The surface at issue is a mostly helical patch, with a little loop and strand, on a DNA-binding MarR family transcriptional regulator from Actinomycetes. It offers a mixture of charged, polar and hydrophobic side chains, and our binder is a nanobody.

Here is the target: MDPEAEIARFDPMTFAVRDLIGASQDLVVRMARAMQMNVTDMTAVHLLSEHGPMGAAELADRLGIRSASATVLVDRLEAAGHVERTPHPTDRRRVTLTATAGAQAHALAVWLPGLRLVDEVGRSLSPEEAVVVRAFLERLTAAMDRAGRPD

And here is the starting nanobody: QVQLVESGGGLVQAGGSLRLSCAASGLTSRTKSSAWFRRAPGKEREFVAAIISFFGLRYYADSVKGRFTISRDHAKNTVSLQMNSLRPEDTAVYYCAAQQRYSDGPISEPESYDYWGQGTRVTVSA

The predicted pose of the binder on its target:
Amino acid sequence: MDPEAEIARFDPMTFAVRDLIGASQDLVVRMARAMQMNVTDMTAVHLLSEHGPMGAAELADRLGIRSASATVLVDRLEAAGHVERTPHPTDRRRVTLTATAGAQAHALAVWLPGLRLVDEVGRSLSPEEAVVVRAFLERLTAAMDRAGRPD
Amino acid sequence: QVQLVESGGGLVQAGGSLRLSCAASGLTSRTKSSAWFRRAPGKEREFVAAIISFFGLRYYADSVKGRFTISRDHAKNTVSLQMNSLRPEDTAVYYCAAQQRYSDGPISEPESYDYWGQGTRVTVSA
Repeated sequence: MDPEAEIARFDPMTFAVRDLIGASQDLVVRMARAMQMNVTDMTAVHLLSEHGPMGAAELADRLGIRSASATVLVDRLEAAGHVERTPHPTDRRRVTLTATAGAQAHALAVWLPGLRLVDEVGRSLSPEEAVVVRAFLERLTAAMDRAGRPD
Repeated sequence: QVQLVESGGGLVQAGGSLRLSCAASGLTSRTKSSAWFRRAPGKEREFVAAIISFFGLRYYADSVKGRFTISRDHAKNTVSLQMNSLRPEDTAVYYCAAQQRYSDGPISEPESYDYWGQGTRVTVSA
């Protein structure tokens, strides 16, 4: 089948999701600028805030960058007061990374106005609509998590 | 399947300290919050502390602010509660709880938590 013809037959929801992803990507660029950070650095702080504490190897993997690049990034973020290194509790050769309270507070302050707009959209739904939409978003997130992974 | 297992309870004198740990298995990164609740004899469960994934925010009941610290132990995939300056009023069974990412319930309400440990007893003698 011709890929363009196949795409033309996709459900309209597929295009709506793609538009949302694009809007989210544009938002991330604007927020990184507002925080006076590059996107990768802001993403690292976000990952540490949501999923940390974690080691440098895990951070590099989640960012999709090489270990050497993650080391440079962590050094920069630590120097800026955004990330803290602490010794790993059971392996003193390793370190644990956390986002500082100041970095978390700053990120929240920058992101909160936009998050309020998103929250207002969700609150406009009836309880019944919210159940359906939440289920759809959960299934879609799972599909995206599976996509592009090796068997 | 999710299991939460508390440890670290015991008998301690007033003014002393204890550290509780909650080991989680089967939980994924899709947890909204992890929390500690406690139940004193003859009372309902009350909120003690929570840490949520969203910006790493931490919340404490007024009765424990400044004395208790919730933290995450990254090496063991555990959530801990450091309890300092313990008082006889802190005597209770302490429960670890976890809330699913898309739960819409308040972090301070026990009914909003999907997974519970069996509890660990803390006794603070006068």

All the effects on binding I describe, like the structures, are computed predictions, not laboratory measurements. Residues are numbered sequentially along each chain, not by an antibody scheme. Each variant is built on and compared with the best design so far, which I call the template.

## Variant 1: R30H/S53R/S108T

We begin with one mutation in each of the binder's CDR loops. The starting design has no reliable placement on the target, so there are no old contacts to describe. The variant ranks higher and becomes the template. Its R53 grazes target E50, while H30 and T108 make no consistent contact. Charge attraction to E50 may help, but we cannot separate the three mutations.

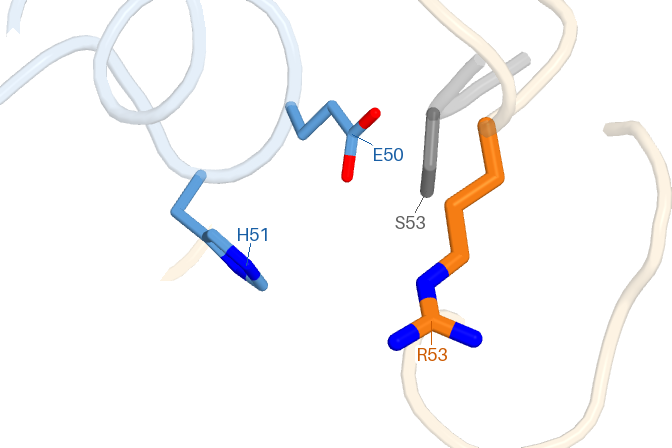
S53R near target E50 and H51, with the old side chain in gray, the new one in orange and target residues in blue. The close-ups each come from a single predicted structure, whose polar contacts are dashed; a bond that most other predictions lack is treated as absent in the text.

## Variant 2: F54E/F55L/Y102F

In CDR2, F54 rests on target L115, and F55 lies against target A107, L108, W111 and L115. In CDR3, Y102 leans on target R134. This combination ranks far lower, with no dependable pose. Bringing a charge and a smaller side chain to a hydrophobic patch is a plausible cause.

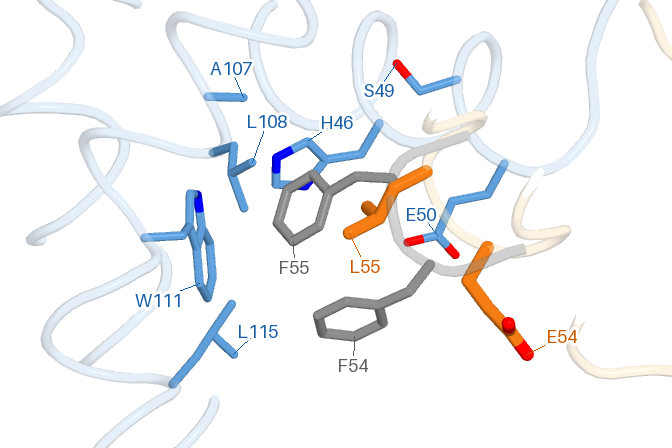
F55L and F54E, laid onto the template's pose, with target H46, S49, E50, A107, L108, W111 and L115.

## Variant 3: F54I

Now only the ring on target L115 changes, to a branched aliphatic group. The ranking is essentially unchanged, and we keep the template. I54 just brushes target E50, and binder F55 gains contact with target H46. Apparently position 54 does not need to be aromatic.

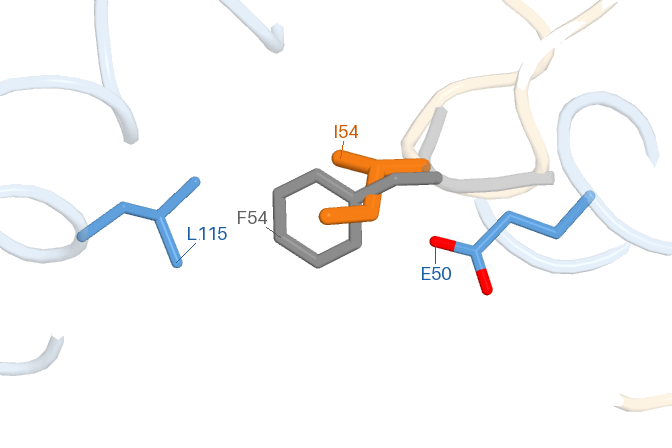
F54I with target E50 and L115.

## Variant 4: R53Y/F54V/F55W

Here we replace the arginine that grazes target E50 and both phenylalanines on the hydrophobic patch. The result ranks far lower and cannot be placed reliably. Tryptophan may be too bulky for position 55, although the other mutations could also contribute.

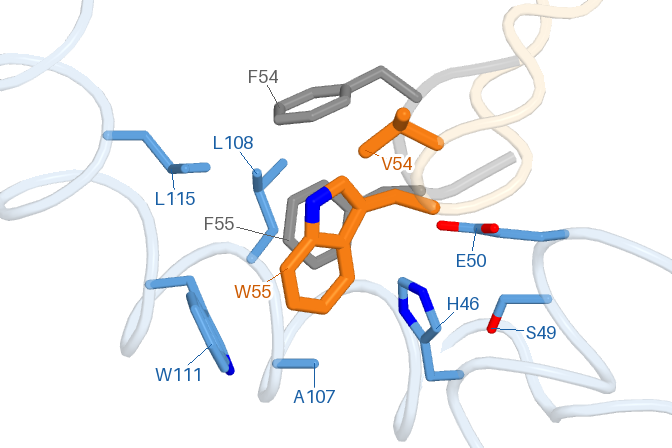
F55W and F54V with target H46, S49, E50, A107, L108, W111 and L115.

## Variant 5: R58S

R58, in CDR2, only skims target Q104. With serine there, the design ranks about level, and the template stays. S58 has no lasting contact with the target, which suggests that the arginine's light touch contributes little.

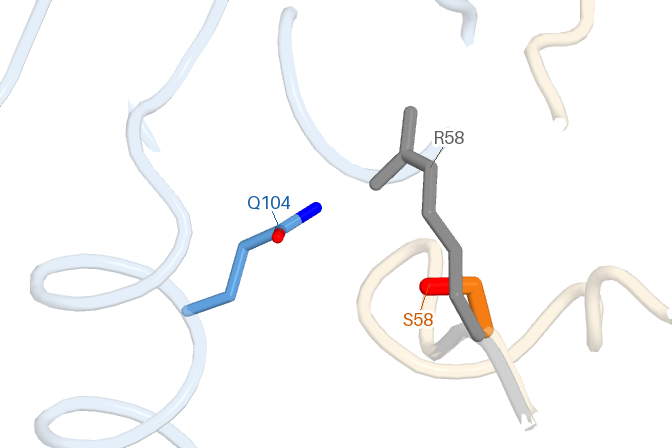
R58S with target Q104.

## Variant 6: F55I

This mutation swaps the ring lying against target A107, L108, W111 and L115 for another hydrophobic side chain. It ranks far lower, and the pose becomes uncertain. Here we can attribute the loss to one position. Hydrophobicity alone seems insufficient: the shorter, branched isoleucine probably cannot cover the patch as a flat ring does.

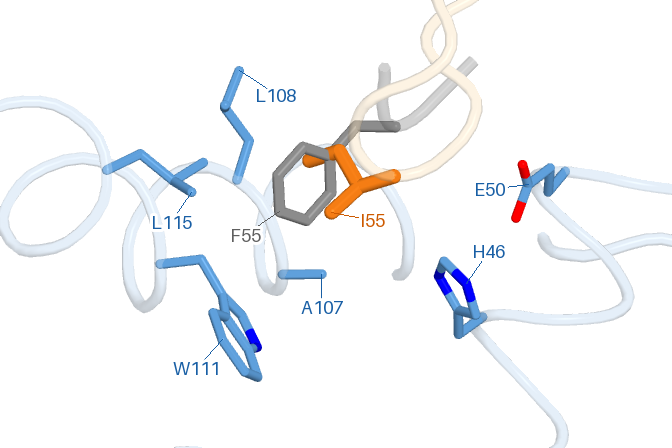
F55I with target H46, E50, A107, L108, W111 and L115.

## Variant 7: F54W/G56H/R58Y

Three CDR2 positions receive new rings: F54 on target L115, G56 lightly touching target S49 and Q104, and R58 beside that same Q104. Together they rank far lower, leaving no trustworthy placement. Crowding is one possibility, particularly where glycine has no side chain to accommodate.

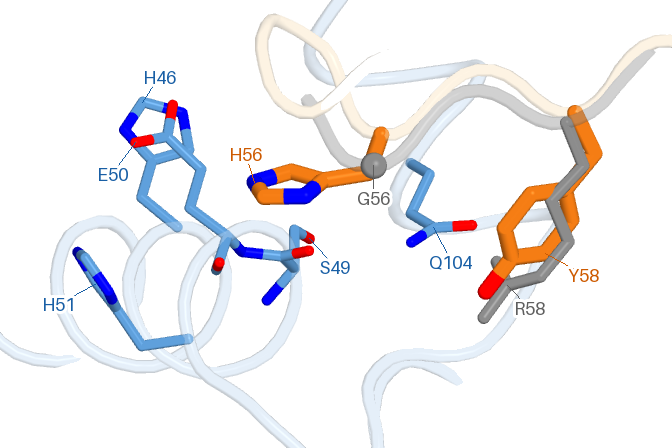
G56H and R58Y, laid onto the template's pose, with target H46, S49, E50, H51 and Q104.

## Variant 8: I52R/R58T/S103T

Neither I52 in CDR2 nor S103 in CDR3 consistently meets the target, and R58 only skims target Q104. The variant ranks lower and lacks a reliable pose. The old contacts don't explain this; perhaps I52 supports the loop's shape.

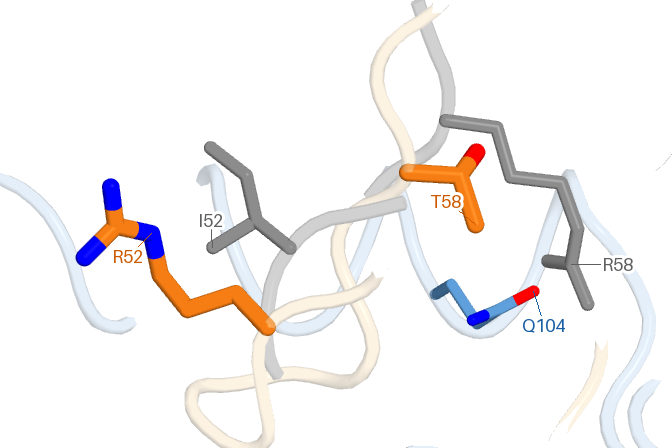
R58T and I52R with target Q104.

## Variant 9: F55S

We return to the ring on target A107, L108, W111 and L115, substituting a small polar residue. Serine ranks far lower, with no convincing placement. As with isoleucine, the likely cost is the loss of a broad nonpolar contact.

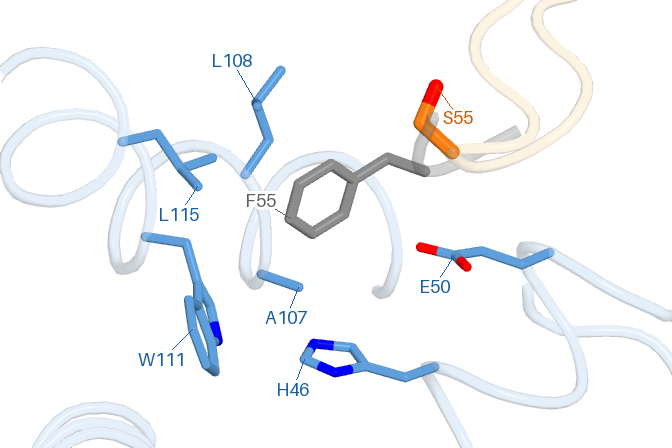
F55S, laid onto the template's pose, with target H46, E50, A107, L108, W111 and L115.

## Variant 10: R53K/L57I/Y102N

In the template, R53 grazes target E50, L57 rests on target L108, and Y102 leans on target R134. These mutations rank lower, and the pose is unresolved. The first two are conservative but alter shape, while asparagine offers less packing surface than tyrosine. Any of them could matter.

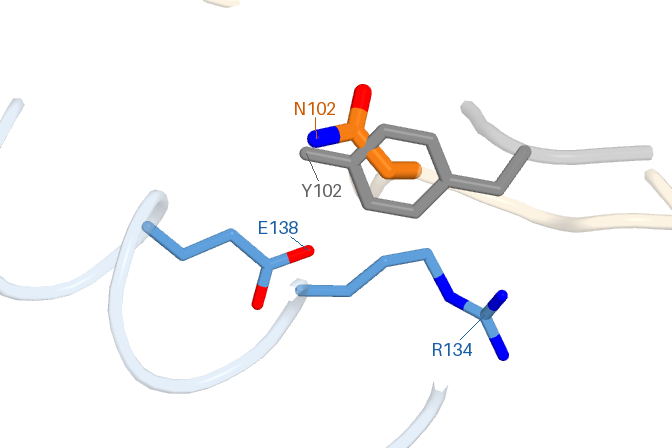
Y102N with target R134 and E138.

## Variant 11: R53L/G56L/R58Q

All three old residues touch the target lightly: R53 at E50, G56 at S49 and Q104, and R58 at Q104. The design ranks far lower and finds no dependable position. Since R58 can be lost at little cost, I suspect the missing charge at 53 or the added bulk at 56.

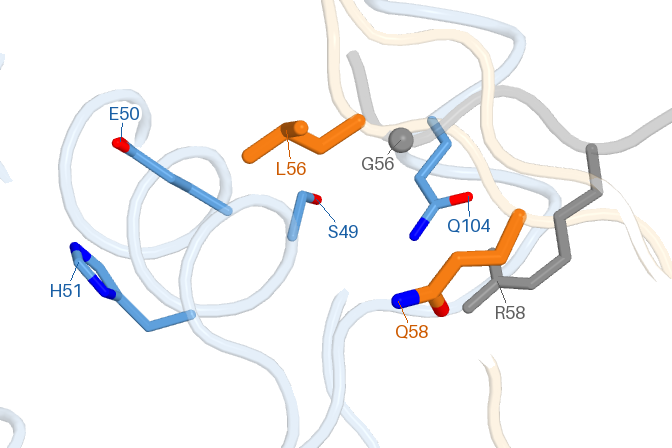
G56L and R58Q with target S49, E50, H51 and Q104.

## Variant 12: S29D/Y102L/S112A

S29 in CDR1 and S112 in CDR3 have no regular partner on the target, while Y102 lies against target R134. This variant ranks far higher, and all three mutations enter the template.

D29 now sits against target H51 and forms a salt bridge with target R62. L102 contacts target R134 and E138, with a backbone hydrogen bond to the latter. Elsewhere, binder H30 meets target T141, and binder R53 settles against target E50 and H51. A new charge pair and a closer CDR3 fit may both help, though neither is tested alone.

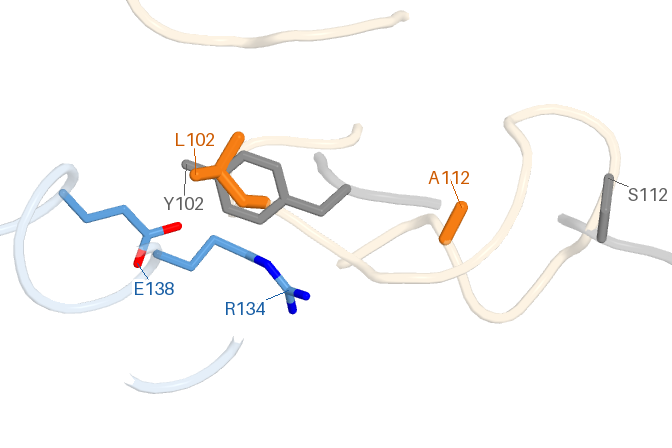
Y102L and S112A with target R134 and E138.

## Variant 13: F55M/G56T/D104E

In the new template, F55 covers its hydrophobic patch and makes a backbone hydrogen bond to target E50. G56 brushes target S49, E50 and Q104, and D104 in CDR3 forms a salt bridge with target R134. Changing all three ranks far lower, with no reliable pose. That fits the earlier losses of the F55 ring, though threonine's bulk or glutamate's extra length may add to it.

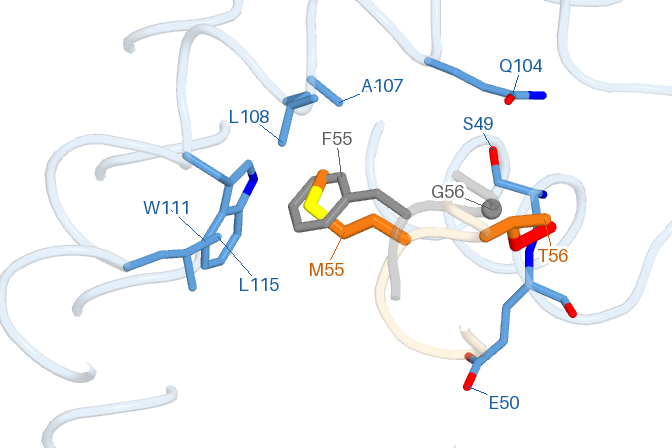
F55M and G56T with target S49, E50, Q104, A107, L108, W111 and L115.

## Variant 14: F54M

The ring resting on target L115 becomes a flexible, unbranched side chain. Methionine ranks higher and is carried forward. M54 only grazes target E50 and L115, but its neighbor F55 gains a backbone hydrogen bond to target Q104. Methionine may let the loop settle in a way that the stiffer phenylalanine and isoleucine do not, although isoleucine is tested on an earlier template.

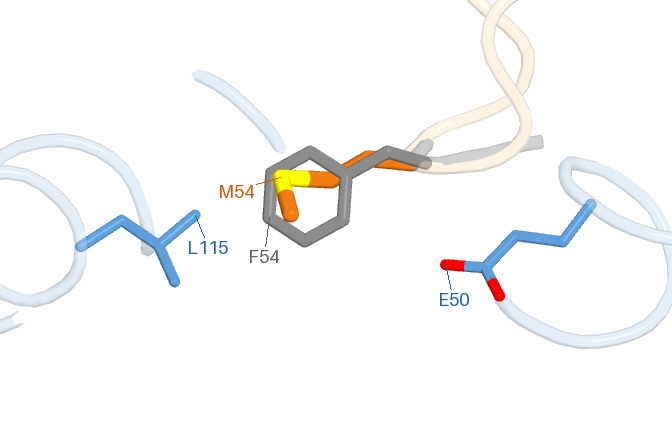
F54M with target E50 and L115.

## Variant 15: R53S/M54F/S103T

By now R53 lies against target E50 and forms a salt bridge with it. M54 grazes target E50 and L115, and S103 has no consistent contact. The combination ranks far lower, so the template stands.

S53 scarcely reaches target E50, F54 returns to target L115, and T103 brushes target R134. Binder F55 gains contact with target H46, while framework R72 loses its hydrogen bond to the backbone of target S49. Losing the salt bridge and undoing the methionine probably both contribute.

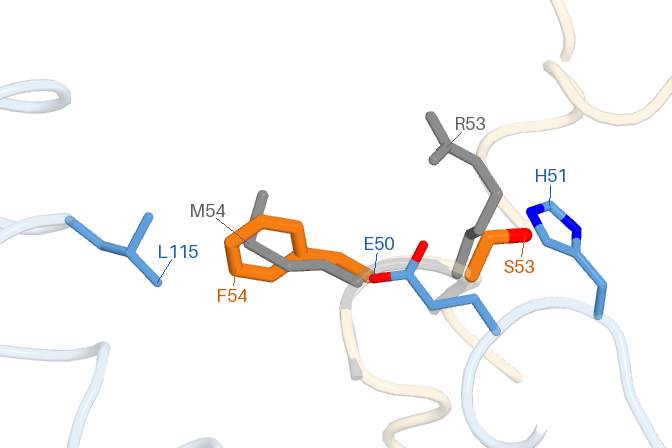
R53S and M54F with target E50, H51 and L115.

## What the target wants

The best design overall is variant 14, carrying S29D/R30H/S53R/F54M/Y102L/S108T/S112A. It ranks far higher than the start, and its interface is predicted with moderate confidence.

Here is its sequence: QVQLVESGGGLVQAGGSLRLSCAASGLTDHTKSSAWFRRAPGKEREFVAAIIRMFGLRYYADSVKGRFTISRDHAKNTVSLQMNSLRPEDTAVYYCAAQQRLSDGPITEPEAYDYWGQGTRVTVSA

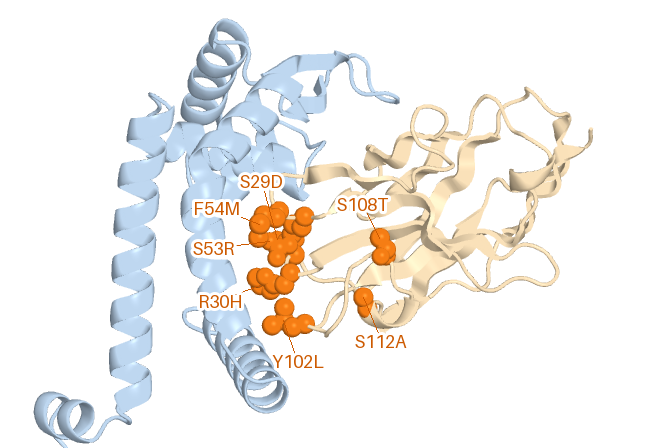
The final complex, with the target in pale blue, the binder in pale orange and side chains that differ from the start as orange spheres.

The predictions most clearly favor phenylalanine at binder position 55, spread across target A107, L108, W111 and L115. Beside it they favor a flexible methionine at 54, with L57 resting on target L108.

Around that center, the favored design matches charges: binder D29 with target R62, R53 with target E50, R101 with target E138, and D104 with target R134. Leucine at 102 fits against target R134 and E138, and H30 contacts target T141 and hydrogen bonds to target D145. The framework joins in, with R72 hydrogen bonding to the backbone of target S49, E50 and G52, and H74 meeting target P89 and T96. None of these binder residues is tested alone, so their individual worth is less certain.

Above all, the predictions argue against replacing F55, even with another hydrophobic residue. More tentatively, since these mutations always come with others, they favor keeping arginine at 53 and avoiding added bulk at G56.